Redesigning a minibinder against the bacterial 5-oxoprolinase subunit PxpB

Our target is PxpB, one subunit of the bacterial enzyme that turns 5-oxoproline into glutamate. The chain we work with may be one domain of it.

Target sequence: MPDTGLFPIGSRALTYQVDCPFDLDHQRRFWAMAEEVSQWDGVCEAVPGMTNLTLRFAQVPADLDDLDARLCALWDSGRQKDLTGKVLEIDIVYGGAGGPHLGEVAELTGLTIDDVIKRHAAPAYTVFAVGSHAGYCYLGGLDPMLETPRRKIPLQSLPGGSLSVAGLQTGVSASAGPSGWNTIGSAEVQFFDVMRDPAALLVPGDQIQFNPAEVIA

The site is mostly strand. One edge, Leu6 to Ile9, is greasy and runs into a loop of Gly10, Ser11 and Arg12. Beside it lie Thr15, Gln17, Asn52 and Arg56, then Glu45 and Val47, and further along Val130, Tyr136 and Tyr138.

The binder is a 93-residue helical minibinder.

Starting design: MLTIAELIQKIISGEATEEDIDEFLDYLDDEDRKSALVHFLASFQGPADAYFQILYEALNSDNLSDELYEKLKAYVKQFYPFYPKYFRFRRFR

Co-folded model of the target and the binder:
């Protein structure tokens, strides 16, 4: 059985972590939990993340053992929620000044640059979690052949529109300093217009398809 | 004003100023800013590990006033009731 833990984050927030595989089937369980937990009294926000669920409270419950038991029961139920979202196509310029690490990713993976691009653009990615502000998304679905070795906490610090990979993760538009991440391209200008429109704001369950609009190798 | 991600990068790299640490403390307690911290940490498979590492690095920042040091230390002490389970969970990851 996978281990679970409930731990503090700042004041009045707790994160529920599960030592489970990073994939869509397990992510659907966190989405199901988030839906249920968001309706509990005293919970201001239930944020599904990458193999975690973080709760913000108006006031932290006095009985944390009860809270942990309730969360474990939900996890153990195995219930999943398939979030059907919108599909967004994003044009990418791979390589060049906006993708300076494309060659390094090819070397690290043992693939040609063309193969990296084809493999990265082929899947429809799913938004697993949304970052600190609208428009920062953490995506599931990266081809395992594109996994890059990683020994650091993944920090996504990208200029708006930067496309990066690290470990089994890929993402567009992060504002953290890059550490262990490889920037392989940049989104076209139309991506910024989407990110400025609240109705088009990306949420967990939405899908992204990357179109190689230009390759600068 | 820096984003939570930019603040954390400065903390981890050892480049955070006292003003940056004070700003980071607002993310730990302020209702609106705390949501940003929660969403940032959601990207880690181990949010508690990442959070604890960030706190530890912030606590080791140069030139902290006694006030900021004690505030950070209080958040580290939050983990004390959780340590038996936290150490067990951490060792199996």

Helix 3, residues 31 to 43, crosses the middle of the site. Helices 4 and 5 cover the greasy edge, and helix 2 sits near the Ser11 loop. Every structure and every change in binding here is a model's prediction, and none has been measured. Each mutant is compared with the working design, and its swaps are kept, all together, only if it is predicted to bind better.

1. The first mutant puts serine in place of Gly46, lysine in place of Pro47 and tyrosine in place of Gln78, and the modelled interaction gets much weaker. Pro47, at the start of helix 4, rests against the target's Thr15, Gln17 and Asn52. Gln78, on helix 5, touches Pro8 and hydrogen-bonds through its side chain to the backbone of Gly10. The model finds no placement it trusts for the mutant. One possible reason is that lysine brings charge to a spot where proline offered a compact, nonpolar surface.

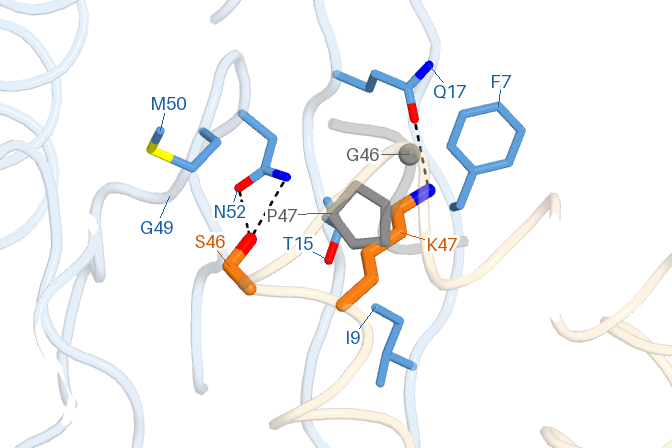
Lysine in place of Pro47 and serine in place of Gly46, near target residues Thr15, Gln17 and Asn52, with the old side chains gray, the new ones orange and the target blue. The close-ups each come from a single predicted structure, whose polar contacts are dashed; the text goes by what most predictions agree on, which may be fewer bonds.

2. Next come glutamate in place of Ala36, phenylalanine in place of Tyr51 and lysine in place of Arg88. This mutant is expected to be a weaker binder. Tyr51, on helix 4, lies on Pro8 and Ile9, and its side chain hydrogen-bonds to the backbone of Gly10. Phenylalanine keeps only the Ile9 contact. Glu36 now leans on the target's His133, while Lys88 fails to hold the salt bridge that Arg88 made with Asp3. Losing the tyrosine's hydroxyl probably hurts, though three swaps share the result.

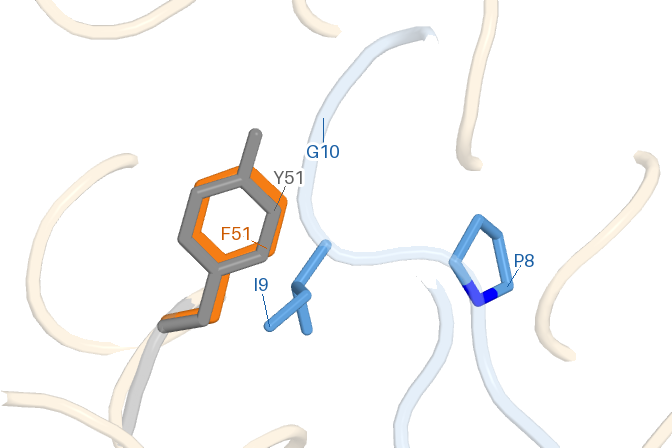
Phenylalanine in place of Tyr51, beside target residues Pro8, Ile9 and Gly10.

3. Proline in place of Asp29, aspartate in place of Gln78 and tyrosine in place of Phe82 make the third mutant, and its modelled interaction is much weaker. Asp29, on helix 2, hydrogen-bonds to Ser11. Phe82, on helix 5, fills a nonpolar patch of Leu6, Phe7 and Pro8. The new complex has no reliable predicted pose, so we can't read its contacts. Perhaps the added hydroxyl on residue 82 sits poorly in such greasy surroundings.

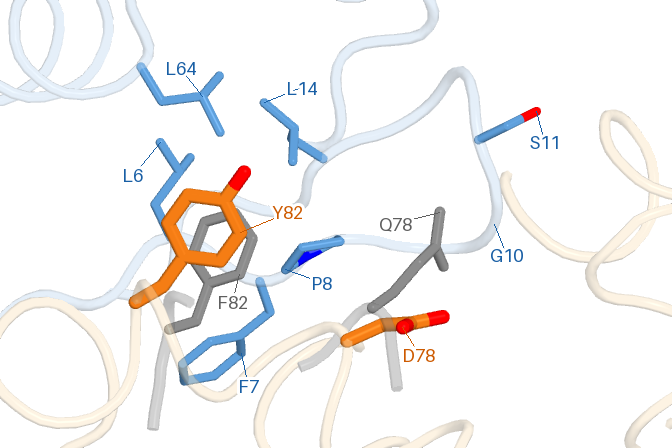
Tyrosine in place of Phe82 and aspartate in place of Gln78, near target residues Leu6, Phe7, Pro8 and Gly10.

4. Now tryptophan replaces Glu31 and phenylalanine replaces Ala48; the mutant is expected to be a far weaker binder. Glu31 opens helix 3 with a salt bridge to the target's Arg56. Ala48, on helix 4, sits against Phe7, and its backbone hydrogen-bonds to Gln17. Again the model can't settle on a pose. Tryptophan has no negative charge to offer Arg56, which may be part of the trouble.

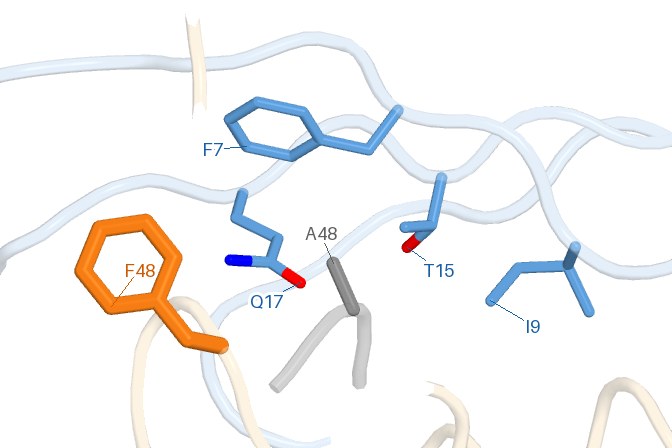
Phenylalanine in place of Ala48, laid onto the earlier design's pose, near target residues Phe7, Thr15 and Gln17.

5. With serine in place of Asp29 and arginine in place of Phe92, the modelled interaction gets much weaker. Asp29 is the helix 2 residue bonded to Ser11. Phe92, near the end of helix 5, only grazes the target's Asp3 and Asp19. On charge alone, arginine might look welcome beside two aspartates. The predicted pose is too uncertain to say what goes wrong, and the old contacts don't explain so large a drop.

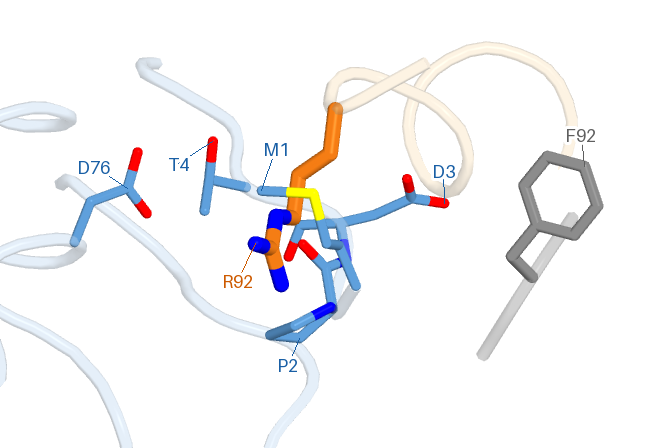
Arginine in place of Phe92, laid onto the earlier design's pose, near target residues Asp3 and Thr4.

6. Here glutamate takes the place of Pro47 and threonine the place of Phe79. The result is predicted to be a much weaker binder. Pro47 is back at its spot by Thr15, Gln17 and Asn52, and Phe79, on helix 5, covers Pro8. No dependable pose comes out for the pair. Threonine is smaller and less greasy than phenylalanine, so it probably covers Pro8 less well, but the glutamate could matter just as much.

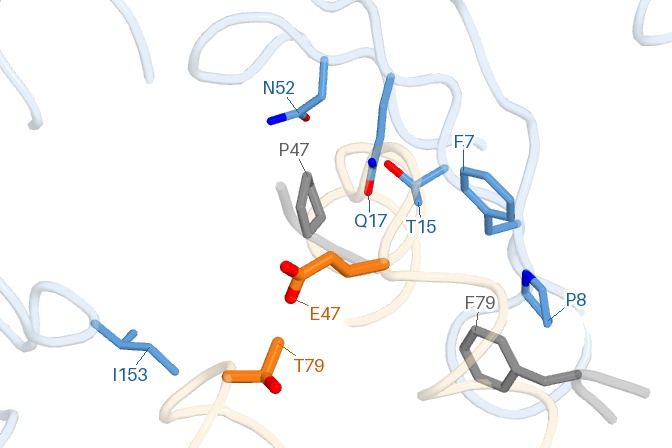
Glutamate in place of Pro47 and threonine in place of Phe79, laid onto the earlier design's pose, near target residues Pro8, Thr15, Gln17 and Asn52.

7. Leucine in place of Phe44, glycine in place of Pro47 and asparagine in place of Tyr51 give a mutant whose modelled interaction is far weaker. Phe44, in the loop after helix 3, lies on Ile153 and Pro154, while its backbone hydrogen-bonds to Asn52. Pro47 and Tyr51 make the helix 4 contacts we've met. The model loses confidence in the whole arrangement. All three swaps shrink a side chain that rests on the target, so lost contact area is a fair guess.

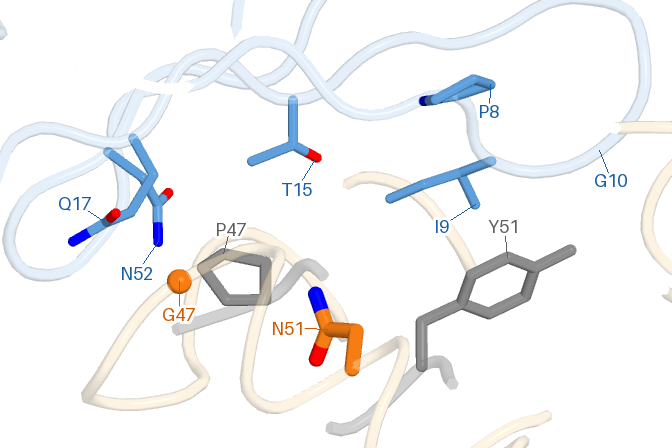
Glycine in place of Pro47 and asparagine in place of Tyr51, near target residues Pro8, Ile9, Gly10 and Thr15.

8. Glycine in place of Ser43 and methionine in place of Phe79 make a mutant that is expected to be a stronger binder, so both swaps join the working design. Ser43, at the end of helix 3, touches Tyr138, and Gly43 keeps only a light contact there. Met79 still covers Pro8, as a long nonpolar side chain can. Yet Tyr51 loses its contact with Pro8, and the salt bridges from Lys85 to Asp68 and Arg88 to Asp3 disappear. The contacts, then, don't account for the gain.

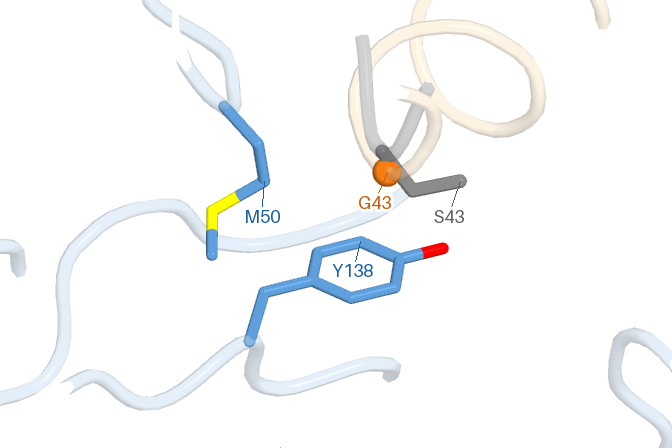
Glycine in place of Ser43, near target residues Met50 and Tyr138.

9. We go on with tryptophan in place of Glu31 and asparagine in place of Phe44, and the modelled interaction gets much weaker. In the working design Glu31 now pairs with two target arginines, Arg12 and Arg56. Phe44 still sits on Ile153 and Pro154. The mutant has no trustworthy pose. Removing a negative charge that faces two positive ones is a likely cost, though polar asparagine in a greasy contact may add to it.

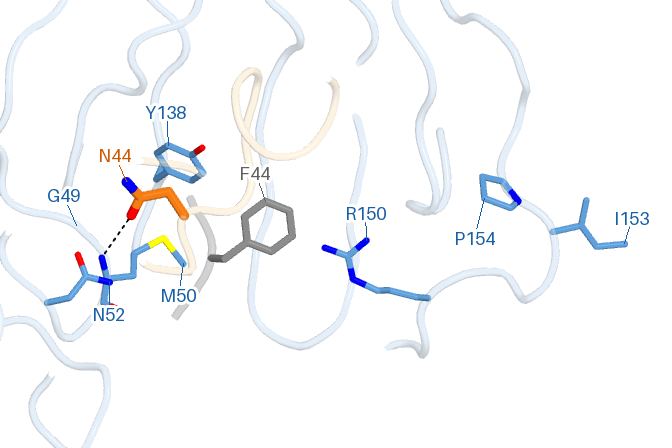
Asparagine in place of Phe44, near target residues Asn52, Ile153 and Pro154.

10. Aspartate in place of Glu31, tyrosine in place of Lys34 and serine in place of Ala42 come together, and this mutant is predicted to be a stronger binder. All three swaps are kept. Asp31 holds the salt bridges to Arg12 and Arg56. Lys34 bonded to Ser11 and lay on Arg56; Tyr34 lies on Ile9, Arg12, Ala13 and Arg56, and its side chain hydrogen-bonds to the loop's backbone. Ser42 keeps its backbone bonds to Met50 and Asn52. Helix 2 loses its bonds to Ser11. Trading a positive charge for an aromatic ring beside two arginines plausibly helps, but no mutant tests it alone.

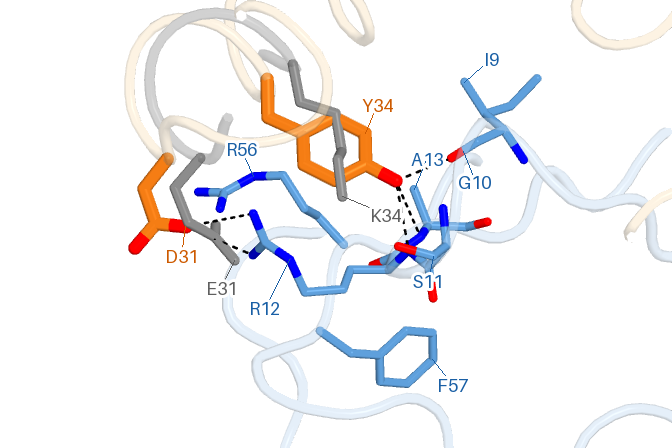
Tyrosine in place of Lys34 and aspartate in place of Glu31, near target residues Ile9, Ser11, Arg12 and Arg56.

11. Phenylalanine in place of Glu6 and valine in place of Ser42 give a much weaker modelled interaction. Glu6, on helix 1, merely brushes Pro178, and Phe6 finds no lasting partner. At position 42 the backbone bonds to Met50 and Asn52 vanish, and valine leans on Val47 and Gly49 instead. The binder shifts on the target, Asp31 loses Arg56, and Phe82 loses Phe7. Valine's extra bulk may be what pushes the helix away from the strand.

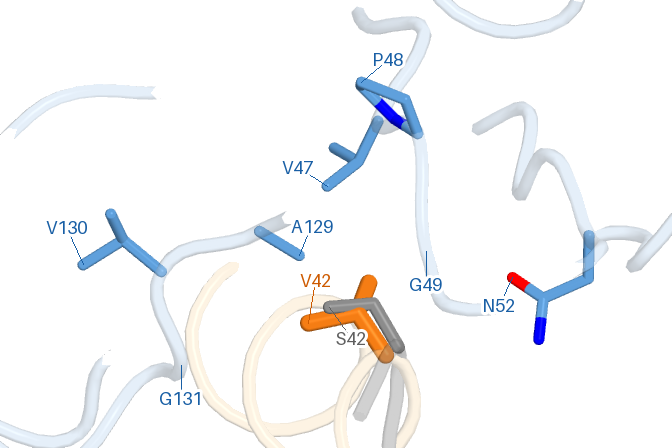
Valine in place of Ser42, near target residues Val47, Gly49 and Asn52.

12. This mutant carries leucine in place of Phe40, isoleucine in place of Ala48 and valine in place of Phe92, and it is expected to be a far weaker binder. Phe40, on helix 3, lies on Tyr136, and its backbone bonds to Tyr138; with leucine, both contacts go. Ile48 still touches Phe7, but the backbone bond to Gln17 is lost. Residue 92 has no steady contact either way. A few new contacts near Arg12 and Arg56 don't make up for this. Isoleucine may simply be too big where alanine sat close.

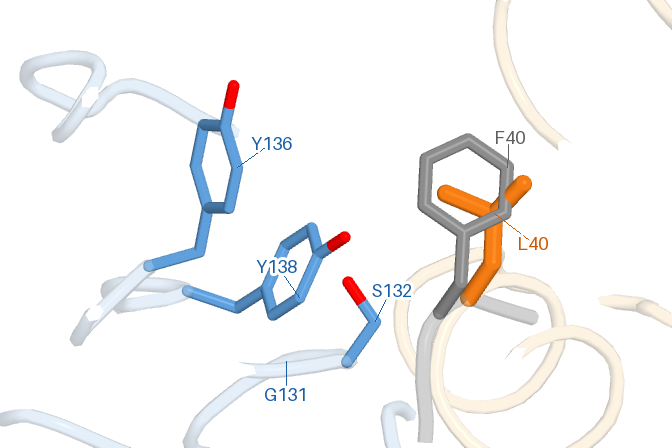
Leucine in place of Phe40, near target residues Ser132, Tyr136 and Tyr138.

13. Tyrosine in place of Ser35 and glutamine in place of Pro47 leave the modelled interaction much weaker. Ser35, on helix 3, hydrogen-bonds to the target's Glu45, and Pro47 holds its usual place by Thr15, Gln17 and Asn52. The model offers no firm pose to inspect. Tyrosine is far larger than serine, so it may not fit so close to the strand, but the swap at Pro47 is an equal suspect.

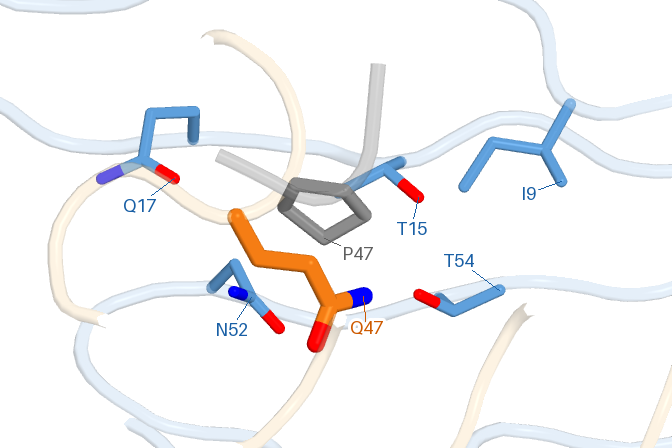
Glutamine in place of Pro47, near target residues Thr15, Gln17 and Asn52.

14. Lysine in place of Gly43, tyrosine in place of Phe82 and glutamate in place of Arg93 produce a mutant predicted to bind much more weakly. Gly43 sits close enough for its backbone to hydrogen-bond to Gln169. Phe82 still fills the patch of Leu6, Phe7 and Pro8, and Arg93, at the chain's end, has no steady contact. The pose becomes unreliable. A long, charged side chain could well crowd the place where glycine sits.

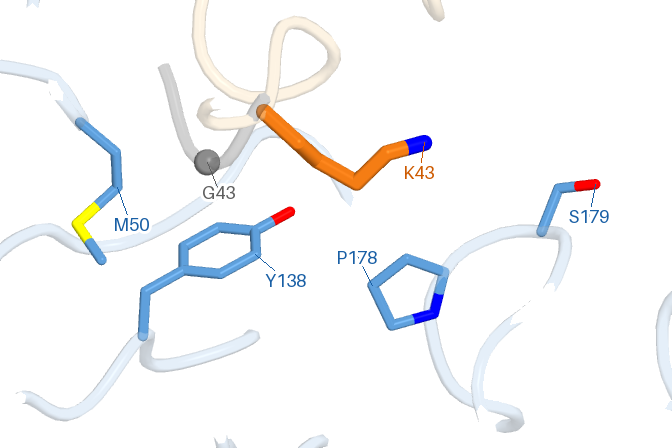
Lysine in place of Gly43, near target residues Met50, Tyr138 and Pro178.

15. Tryptophan in place of Leu28, isoleucine in place of His39 and histidine in place of Tyr86 make a far weaker binder, as the model sees it. His39, mid-helix 3, hydrogen-bonds through its side chain to Glu45 and to the backbone of Val130. Isoleucine still covers Val47 and Gly131 but can't make those bonds, which probably costs a good deal. Trp28 gains a backbone bond to Arg12 as Asp29 gives one up, and residue 86 touches nothing steadily before or after.

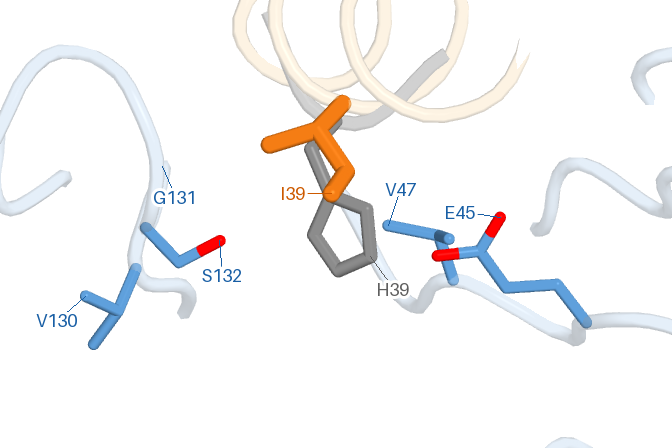
Isoleucine in place of His39, near target residues Glu45, Val47, Val130 and Gly131.

16. Phenylalanine in place of Asp30 and leucine in place of Phe40 bring a much weaker modelled interaction. Asp30, in the loop before helix 3, comes just within reach of Arg12. Phe40 has its ring on Tyr136 and its backbone bonded to Tyr138. No pose emerges that we can rely on. Leucine lacks the aromatic ring that meets Tyr136, a plausible loss, though the swap at Asp30 also removes a negative charge near an arginine.

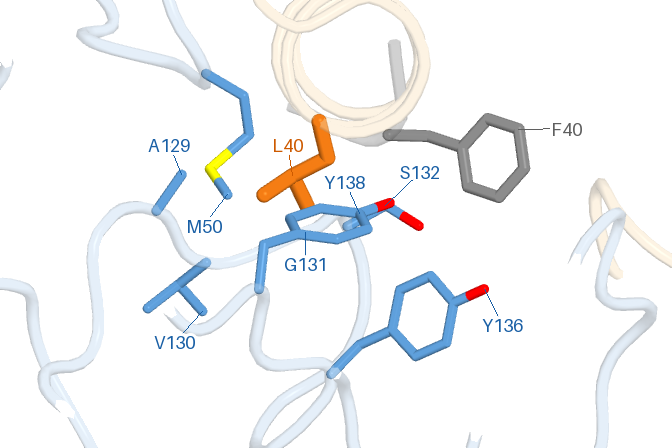
Leucine in place of Phe40, laid onto the earlier design's pose, near target residues Tyr136 and Tyr138.

The strongest predicted binder is therefore the working design from mutant 10, with Asp31, Tyr34, Ser42, Gly43 and Met79. It is expected to bind better than the starting design.

Final design: MLTIAELIQKIISGEATEEDIDEFLDYLDDDDRYSALVHFLSGFQGPADAYFQILYEALNSDNLSDELYEKLKAYVKQMYPFYPKYFRFRRFR

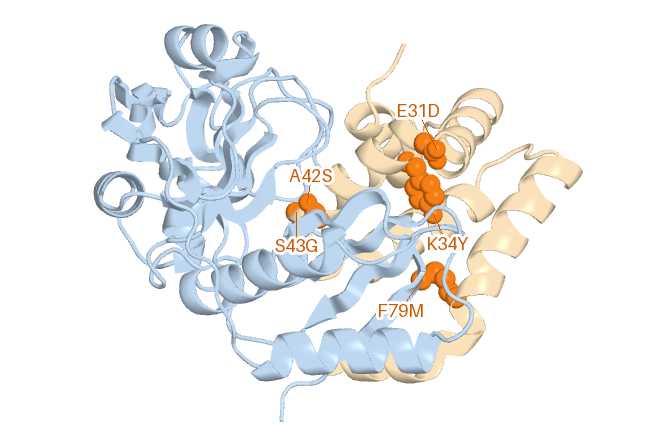
The whole final complex, with the target pale blue, the binder pale orange and the side chains that differ from the start shown as orange spheres.

So what does this target want from a binder? On helix 3, the predictions favor an acid at 31 for Arg12 and Arg56, and a tyrosine at 34 beside them. They favor histidine at 39, where its side chain can bond to Glu45 and Val130, and phenylalanine at 40 for Tyr136. Positions 42 and 43 run close to the target and seem to want small residues; valine at 42 and lysine at 43 both came with large losses.

Against the greasy edge, the predictions favor phenylalanine at 82, a large nonpolar side chain at 79, alanine at 48 and tyrosine at 51, whose hydroxyl reaches Gly10. Proline at 47 looks hard to replace: lysine, glutamate, glycine and glutamine all appeared in much weaker mutants.

What to avoid, then, is bulk where a helix runs close to the strands, polar groups in the Leu6 to Pro8 patch, and the loss of negative charge facing the arginines. Keep some doubt, because every mutant combined swaps, and no single one has been shown to act alone.